# Reshaping a nanobody against ribosomal protein uL18

The target was bacterial uL18, a protein of the large ribosomal subunit: MRADAKRAARVRRHGRVRKKVSGTADRPRLAVYRSNRHIYAQLVDDGAARTLASASDLALAEGDKKVRAKQVGATLAERARAAGVDRAVFDRGGRLYHGRVKELADGAREGGLHI

The starting binder was this nanobody, numbered here sequentially along its chain: QVQLVESGGGLVQAGGSLRLSCAASGYTSSINLVGWFRQAPGKEREGVAAMFIGTGNPLYADSVKGRFTISRDKGKNTVYLQMDSLKPEDTATYYCAAITDRSRDRDFDHWGQGTQVTVSS

This is the structural model for those sequences.
């Protein structure tokens, strides 16, 4: 992690209010969640409180977690396209962008979603 | 903090139905995702269904799709798992879990104690 990012993370831990990412119908918010074994994602229009597309690896319970995460990203991109969405704003939420979350984002980009 | 309490488990014959409840208390407005998980004896805990609380959008494992339905009440403080067409393979301890705004790495870190579901032949 670069020094600037490390300092920003330290500031966040001391209670600084962070800027909230907001999604729209034409540029929804990509929010990613995970459990020990699974990863979950949605594209959300915050103004309408609607999920425009979602995906998870609940149906892909076998195999390497990072490989499955990349597949979830690709599935999300396919479903986004079916819903008429070709772009998103990634919701970091002050969280680190690596591991399974990065793999999901990479899969979505490879599937044609502009993040 | 958020506390989760499951209820509604029991013994049922194959083909029957049960409705599980997950009652949330504490800072429930911070909940982003609720998941149902199950663990059969000698097996690893597995995800069954989940709901993005802000939108109500559900996700399901293939093994339960079409038979189980996740839903919530008006207050969004109780999440349900309606389990229809139950099979002996569905026998397990069922847990609800949550991801909140305070969860590290957006991981499930709030868990209920579990409720037993037993499906007899």

The site lay mostly on the target's strands, where Tyr33 and Tyr40 offered aromatic surfaces and Arg34 a positive charge. The nanobody's CDR1 met the tyrosines, CDR2 extended across Ala49 to Ser56, CDR3 ran alongside Arg34, and the framework reached neighboring target loops.

All structures and effects below were computed, not measured by experiment. Each trial was compared with the incumbent, the best design up to that point.

## Trial 1: I99L/R106G

Relative to the incumbent, I99L/R106G was predicted to weaken the association greatly. In CDR3, Leu99 lay against target Tyr33 as isoleucine had. Gly106 kept the backbone hydrogen bond to target Arg34, but lost arginine's packing against Tyr33 and its salt bridge and hydrogen bond to Asp91. Removing that side chain probably cost more than was gained by relieving repulsion from target Arg29 and Arg95.

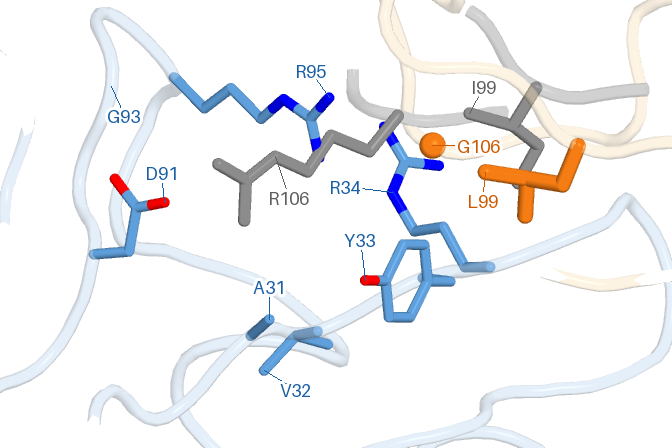
R106G and I99L near target Tyr33, Arg34 and Asp91, with old side chains gray, new ones orange and target residues blue. Here and below, any dashes link polar atoms that lie close in one sampled model; a bond that most other predictions lack is treated as absent in the text.

## Trial 2: A50Y/T55N

A50Y/T55N, placed in the incumbent, seemed highly unfavorable to predicted binding. In CDR2, Ala50 had rested against target Tyr40, while Thr55 had fitted along Ala49, Arg50 and Thr51, hydrogen bonding to the last. The variant could not be placed reliably on the target. Tyrosine may have been too bulky for alanine's spot, but there were no trustworthy contacts to check.

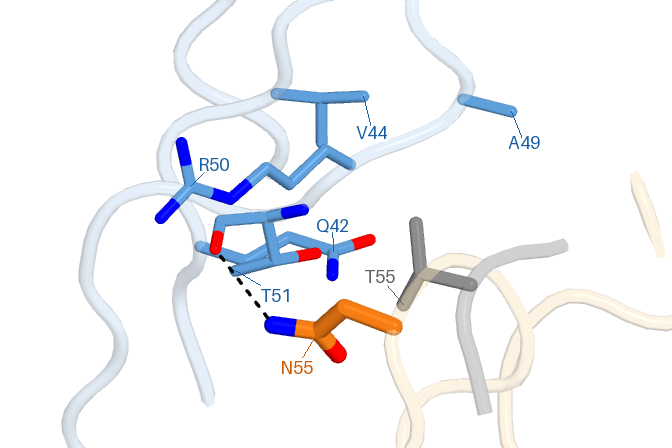
T55N near target Ala49, Arg50 and Thr51.

## Trial 3: L59I/I99V

The predicted change in binding for L59I/I99V was a decrease. Leu59 in CDR2 had spanned target Tyr40, Ala55 and Ser56, whereas isoleucine met only Ser56 and Leu58. Val99 stayed against target Tyr33, although binder Asn32 lost its contact there. Isoleucine branches closer to the backbone than leucine, which may have spoiled the fit.

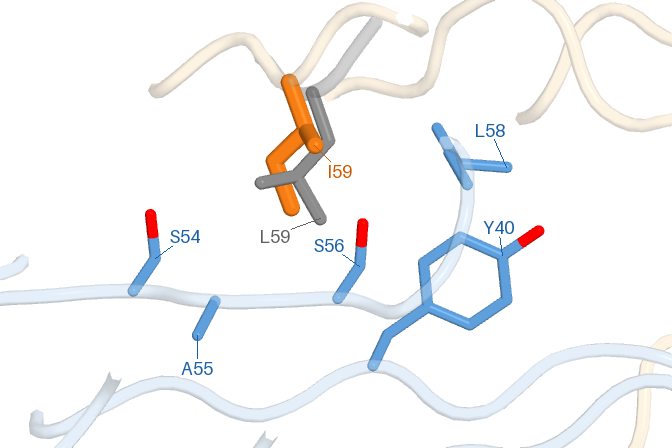
L59I near target Tyr40, Ala55, Ser56 and Leu58.

## Trial 4: F52S/D107Y

Against the incumbent, F52S/D107Y sharply weakened the modelled association, and no dependable binding geometry emerged. Phe52 in CDR2 had covered target Tyr33 and Gln42, a surface too broad for serine. Asp107 in CDR3 had only brushed target Arg34, Ser35 and Asn36. Losing the phenylalanine ring was a plausible cause, though so was trading an acid for a bulky ring near an arginine.

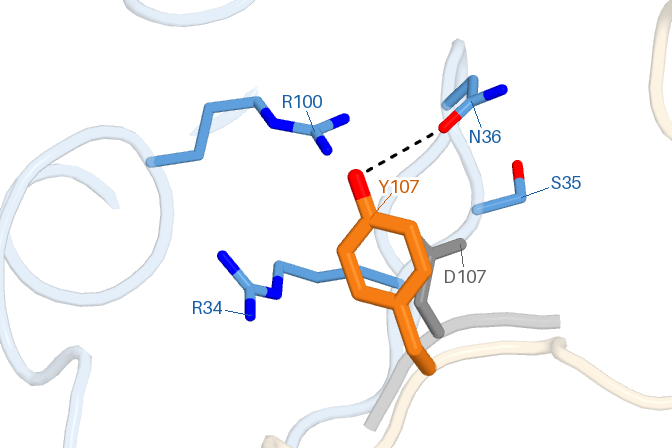
D107Y near target Arg34, Ser35 and Asn36.

## Trial 5: N32K/R106G

N32K/R106G appeared unfavorable to computed binding. Asn32 in CDR1 had sat against target Tyr33, which lysine merely grazed. Gly106 again kept only its backbone bond to target Arg34, and binder Asn57 lost its packing with Thr51. Both substitutions took contact away from target Tyr33, suggesting that this ring needed to stay covered.

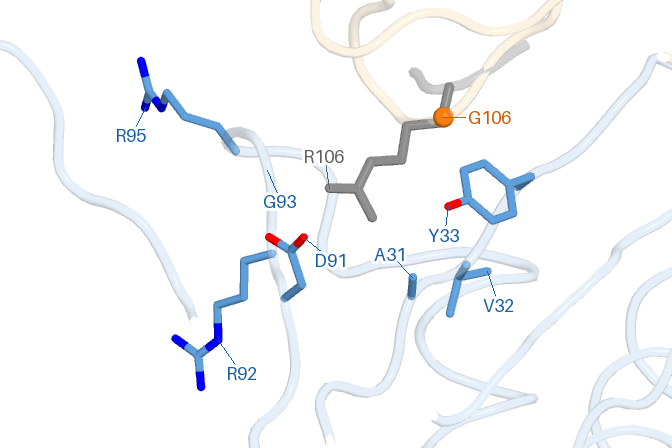
R106G near target Val32, Tyr33 and Asp91.

## Trial 6: L59F/F108R

For L59F/F108R, predicted binding was essentially unchanged. Phe59 kept leucine's contacts and added target Ser54. In CDR3, Arg108 found no lasting partner, giving up phenylalanine's backbone bond to target Arg34 and its packing against Ser35 and Tyr40. The binder shifted, breaking its Glu44 salt bridge with target Arg37 but bringing its Phe37 to target His38 and its Phe52 to Tyr40. Gains and losses may have canceled, and the incumbent stayed.

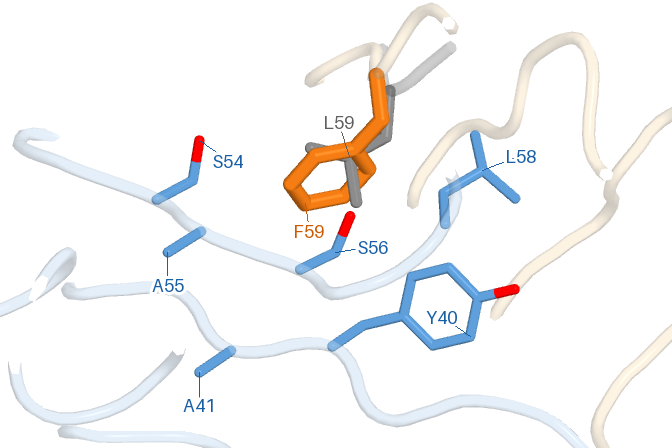
L59F near target Tyr40, Ser54, Ala55 and Ser56.

## Trial 7: L59G/D105T

Compared with the incumbent, L59G/D105T was expected to loosen the association considerably. Glycine abandoned Leu59's packing and only skimmed target Leu58. In CDR3, Thr105 lost aspartate's salt bridge and hydrogen bond to target Arg34, leaving a faint contact with Arg95. A new hydrogen bond from binder Asn32 to target Tyr33 apparently could not make up for the missing bulk and charge.

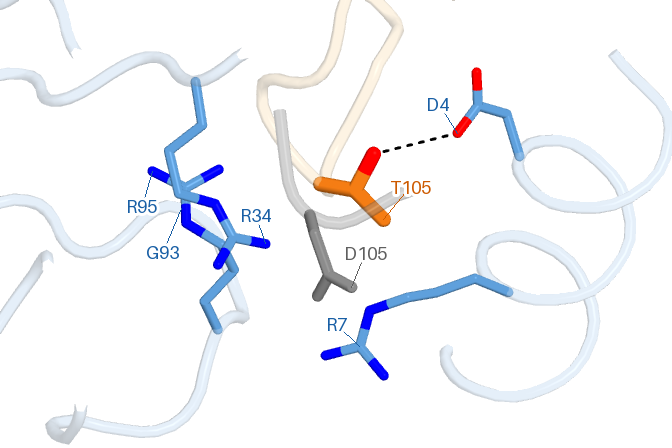
D105T near target Arg34 and Arg95.

## Trial 8: T55H/I99V

T55H/I99V seemed favorable to predicted binding and became the incumbent. The contacts did not explain why. His55 hardly reached target Thr51, losing threonine's packing and hydrogen bond, while Val99 remained against Tyr33. Binder Phe52 gained contact with target Ser54, but Asn57 let go of target Thr51 and Ser54, and Leu59 left Tyr40.

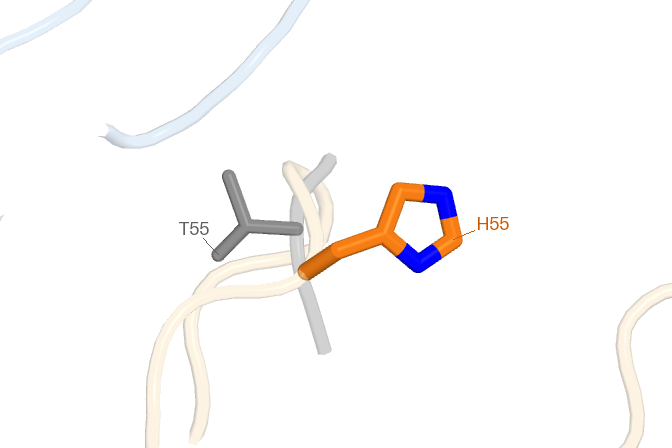
T55H, with the old binder laid onto the new pose and no target residue close enough to be drawn.

## Trial 9: G54T/L59I

The computed effect of G54T/L59I on binding was a large decrease. In CDR2, Gly54 had made a backbone hydrogen bond with target Thr51. Threonine instead hydrogen bonded to Gln42 and Thr51 and leaned against Ala49, which looked useful. Ile59, however, traded target Ala55 for Leu58. This second setback involving Ile59 cast suspicion on it, without clearing Thr54.

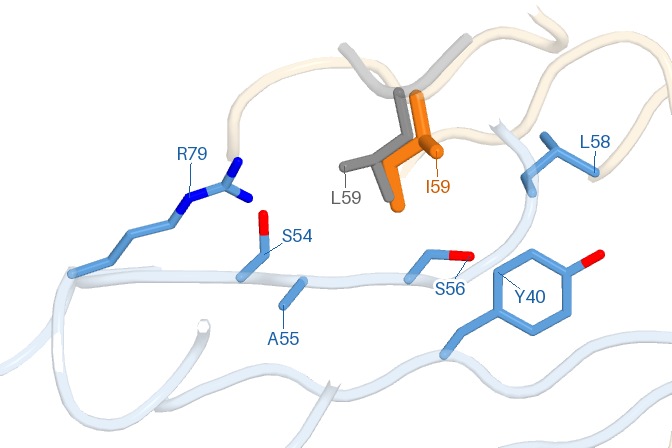
L59I near target Ala55, Ser56 and Leu58.

## Trial 10: A50M/G56Q

Relative to the incumbent, A50M/G56Q weakened the predicted association. Met50 kept alanine's contact with target Tyr40 and extended to Leu58. Gln56, also in CDR2, lost even glycine's slight touch on target Thr51. The extra reach brought no net benefit, perhaps because methionine crowded the interface or the loop needed glycine's flexibility.

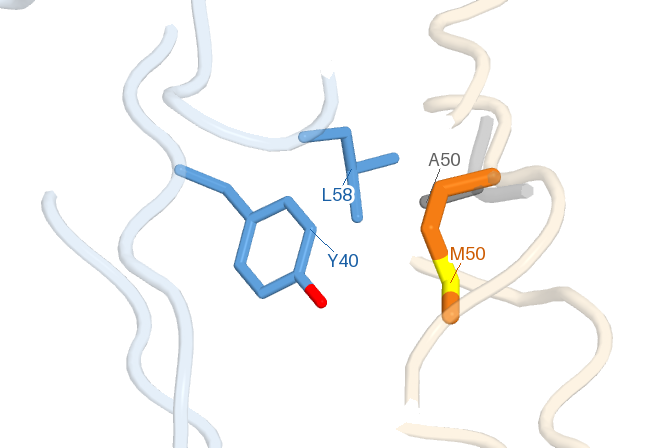
A50M near target Tyr40 and Leu58.

## Trial 11: L33Y/F108Q

L33Y/F108Q looked very unfavorable to modelled binding and yielded no credible arrangement of the complex. Binder Leu33 in CDR1 had bridged target Tyr33 and Tyr40, while Phe108 had met Ser35 and Tyr40 and bonded to the Arg34 backbone. Enlarging one hydrophobic residue and making the other polar may have disrupted the packing around target Tyr40.

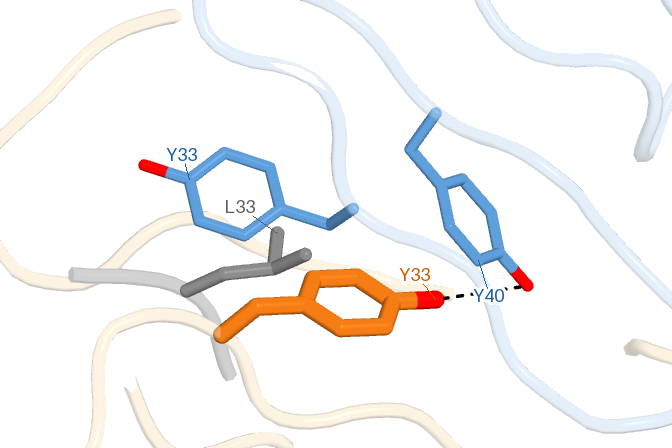
Binder substitution L33Y near target Tyr33 and Tyr40.

## Trial 12: L59V/R106Y

For L59V/R106Y, the prediction was a steep drop in binding. Val59 left target Ala55 and Ser56 for Leu58. Tyr106 kept the backbone bond to target Arg34, lay against Val32, Tyr33, Asp91 and Arg95, and replaced the Asp91 salt bridge with a hydrogen bond. With tyrosine so well connected, the short, branched valine was the likelier liability, though the ring could also have been crowded.

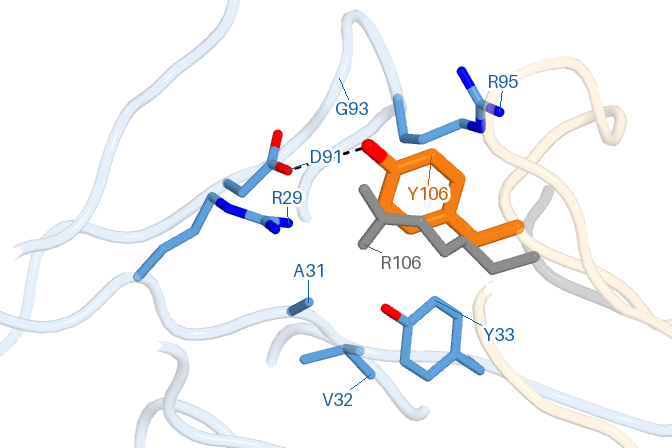
R106Y near target Val32, Tyr33, Asp91 and Arg95.

## Trial 13: L59M/R106H

Against the incumbent, L59M/R106H did not appreciably alter the predicted association and was not kept. Met59 held target Ser56 and exchanged Ala55 for Tyr40. His106 lost the salt bridge to target Asp91, but escaped repulsion from Arg29, retained the Tyr33 and Arg34 contacts, and hydrogen bonded to the Val32 backbone. The salt bridge therefore looked replaceable.

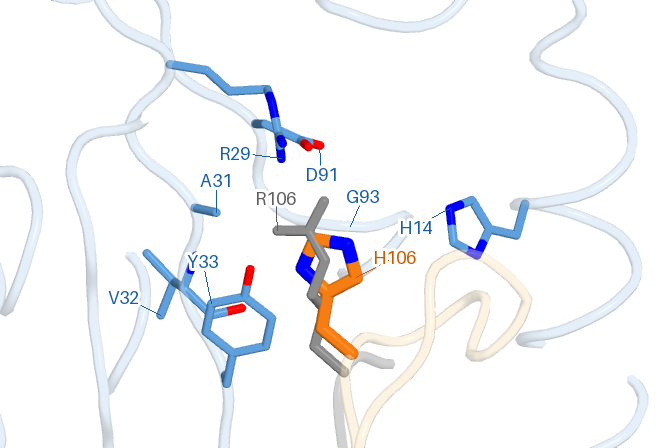
R106H near target Arg29, Val32, Tyr33 and Asp91.

## Trial 14: G54Q/D105L

G54Q/D105L, placed in the incumbent, seemed unfavorable to computed binding. Gln54 preserved the backbone bond to target Thr51 and added packing against Ala49. Leu105 settled against target Arg95 and made a backbone hydrogen bond there, where aspartate had only come close. These added contacts did not explain the decline, although losing an acid beside a basic surface may have mattered.

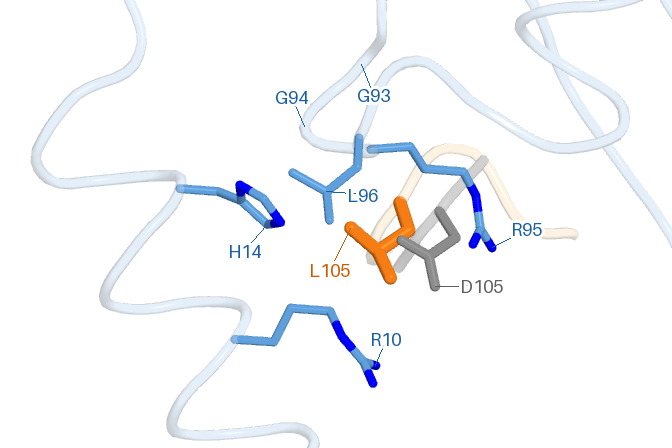
D105L near target Gly94, Arg95 and Leu96.

## Trial 15: H55T/R106N

The predicted change in binding for H55T/R106N was an increase, and the pair was carried forward. The restored Thr55 regained its fit along target Ala49 to Thr51, hydrogen bond included. Binder Asn57 returned to target Thr51 and Ser54 and Ala61 to Leu58, though Phe52 left Ser54.

Asn106, like histidine, gave up the salt bridge to target Asp91 but bonded to the Val32 backbone and kept the Tyr33 and Arg34 contacts. A neutral hydrogen-bond donor plausibly suited a spot so close to target Arg29, though the gain belonged to the pair.

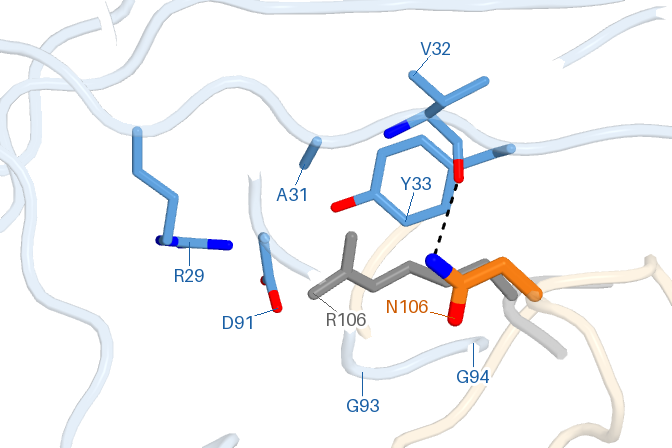
R106N near target Arg29, Val32, Tyr33 and Asp91.

## Trial 16: A50T/F52W

Compared with the incumbent, A50T/F52W was predicted to weaken the association markedly. Thr50 touched target Tyr40 as alanine had, and Trp52 added Tyr40 and Ala41 to phenylalanine's contacts with Tyr33 and Gln42. Binder Leu33, however, lost its hold on target Tyr40. The larger side chains may have displaced a neighbor that already fitted well.

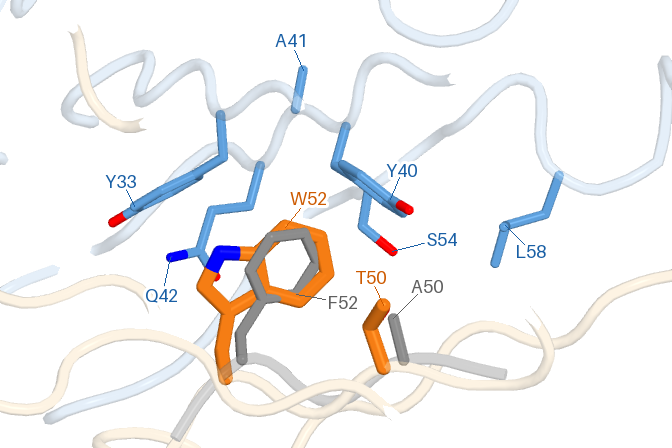
F52W and A50T near target Tyr33, Tyr40, Ala41 and Gln42.

## Trial 17: G54L/D107E

G54L/D107E appeared favorable to predicted binding and became the incumbent. Leu54 turned glycine's glancing contact with target Ala49 into real packing, a natural match between nonpolar side chains. Asp107 had by now formed a salt bridge with target Arg34, and glutamate kept both that and the packing against it. The leucine contact was the visible gain, but glutamate's longer reach may also have helped.

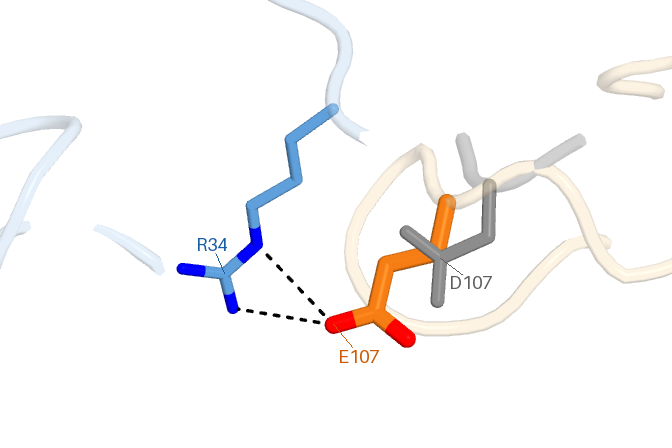
D107E beside target Arg34.

## Trial 18: L54M/N57S

For L54M/N57S, computed binding stayed about level, so the incumbent remained. Met54 kept the contact with target Ala49 and reached Asp46. In the same loop, Ser57 still lay against target Thr51 but lost asparagine's hydrogen bond to Ser54. One small gain may have offset one small loss.

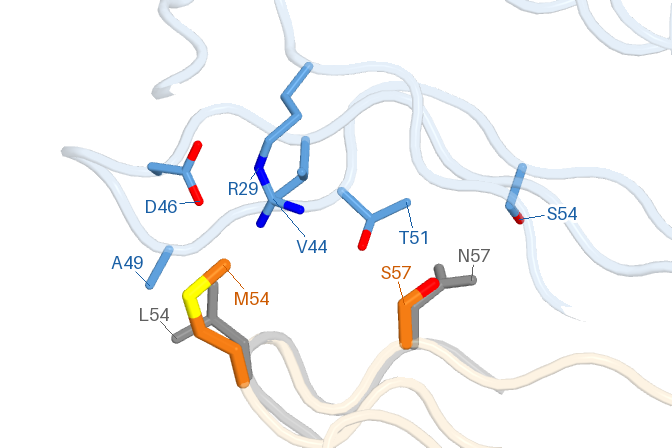
L54M and N57S near target Asp46, Ala49, Thr51 and Ser54.

## The final design

The best design came from trial 17 and differed from the start by G54L/I99V/R106N/D107E. It was predicted to bind far better than the starting nanobody, with a confidently modelled interface.

Its sequence was: QVQLVESGGGLVQAGGSLRLSCAASGYTSSINLVGWFRQAPGKEREGVAAMFILTGNPLYADSVKGRFTISRDKGKNTVYLQMDSLKPEDTATYYCAAVTDRSRDNEFDHWGQGTQVTVSS

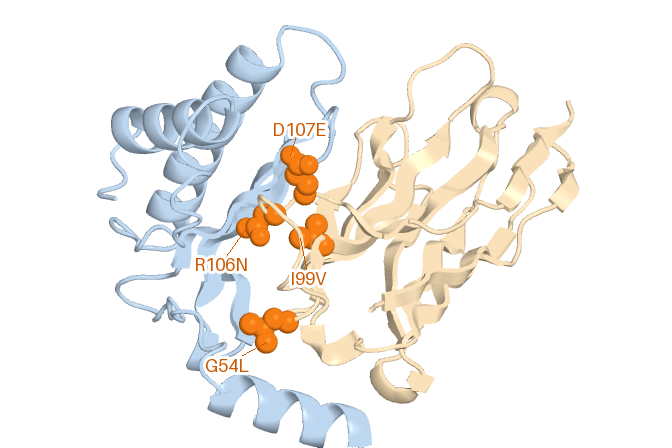
The whole final complex, with the target pale blue, the binder pale orange and the side chains that differ from the start as orange spheres.

## What this target wants

Substitutions were always tested in pairs, so preferences at single positions are inferences. The predictions favored close, uncrowded packing around target Tyr33 and Tyr40, supplied by binder Asn32, Leu33, Ala50, Phe52, Val99 and Phe108. Every trial that enlarged position 50 or changed position 33 or 52 fared worse.

Around target Arg34, the predictions favored acids at binder positions 105 and 107 and backbone hydrogen bonds from 106 and 108. Position 106 did best with a neutral polar side chain that covered target Tyr33 and bonded to the Val32 backbone. Binder Glu44 added a salt bridge to target Arg37.

In CDR2, the favored design put a nonpolar side chain at 54 against target Ala49, with Thr55 and Asn57 hydrogen bonding to target Thr51 and Ser54, although histidine was also tolerated at 55. Binder position 59 accepted leucine, methionine or phenylalanine, even though Leu59 was not among the final design's main contacts.

The predictions argued against glycine, valine or isoleucine at binder position 59, glycine at 106, losing the acid at 105, and adding bulk at 50 or 52 merely to touch more of the target.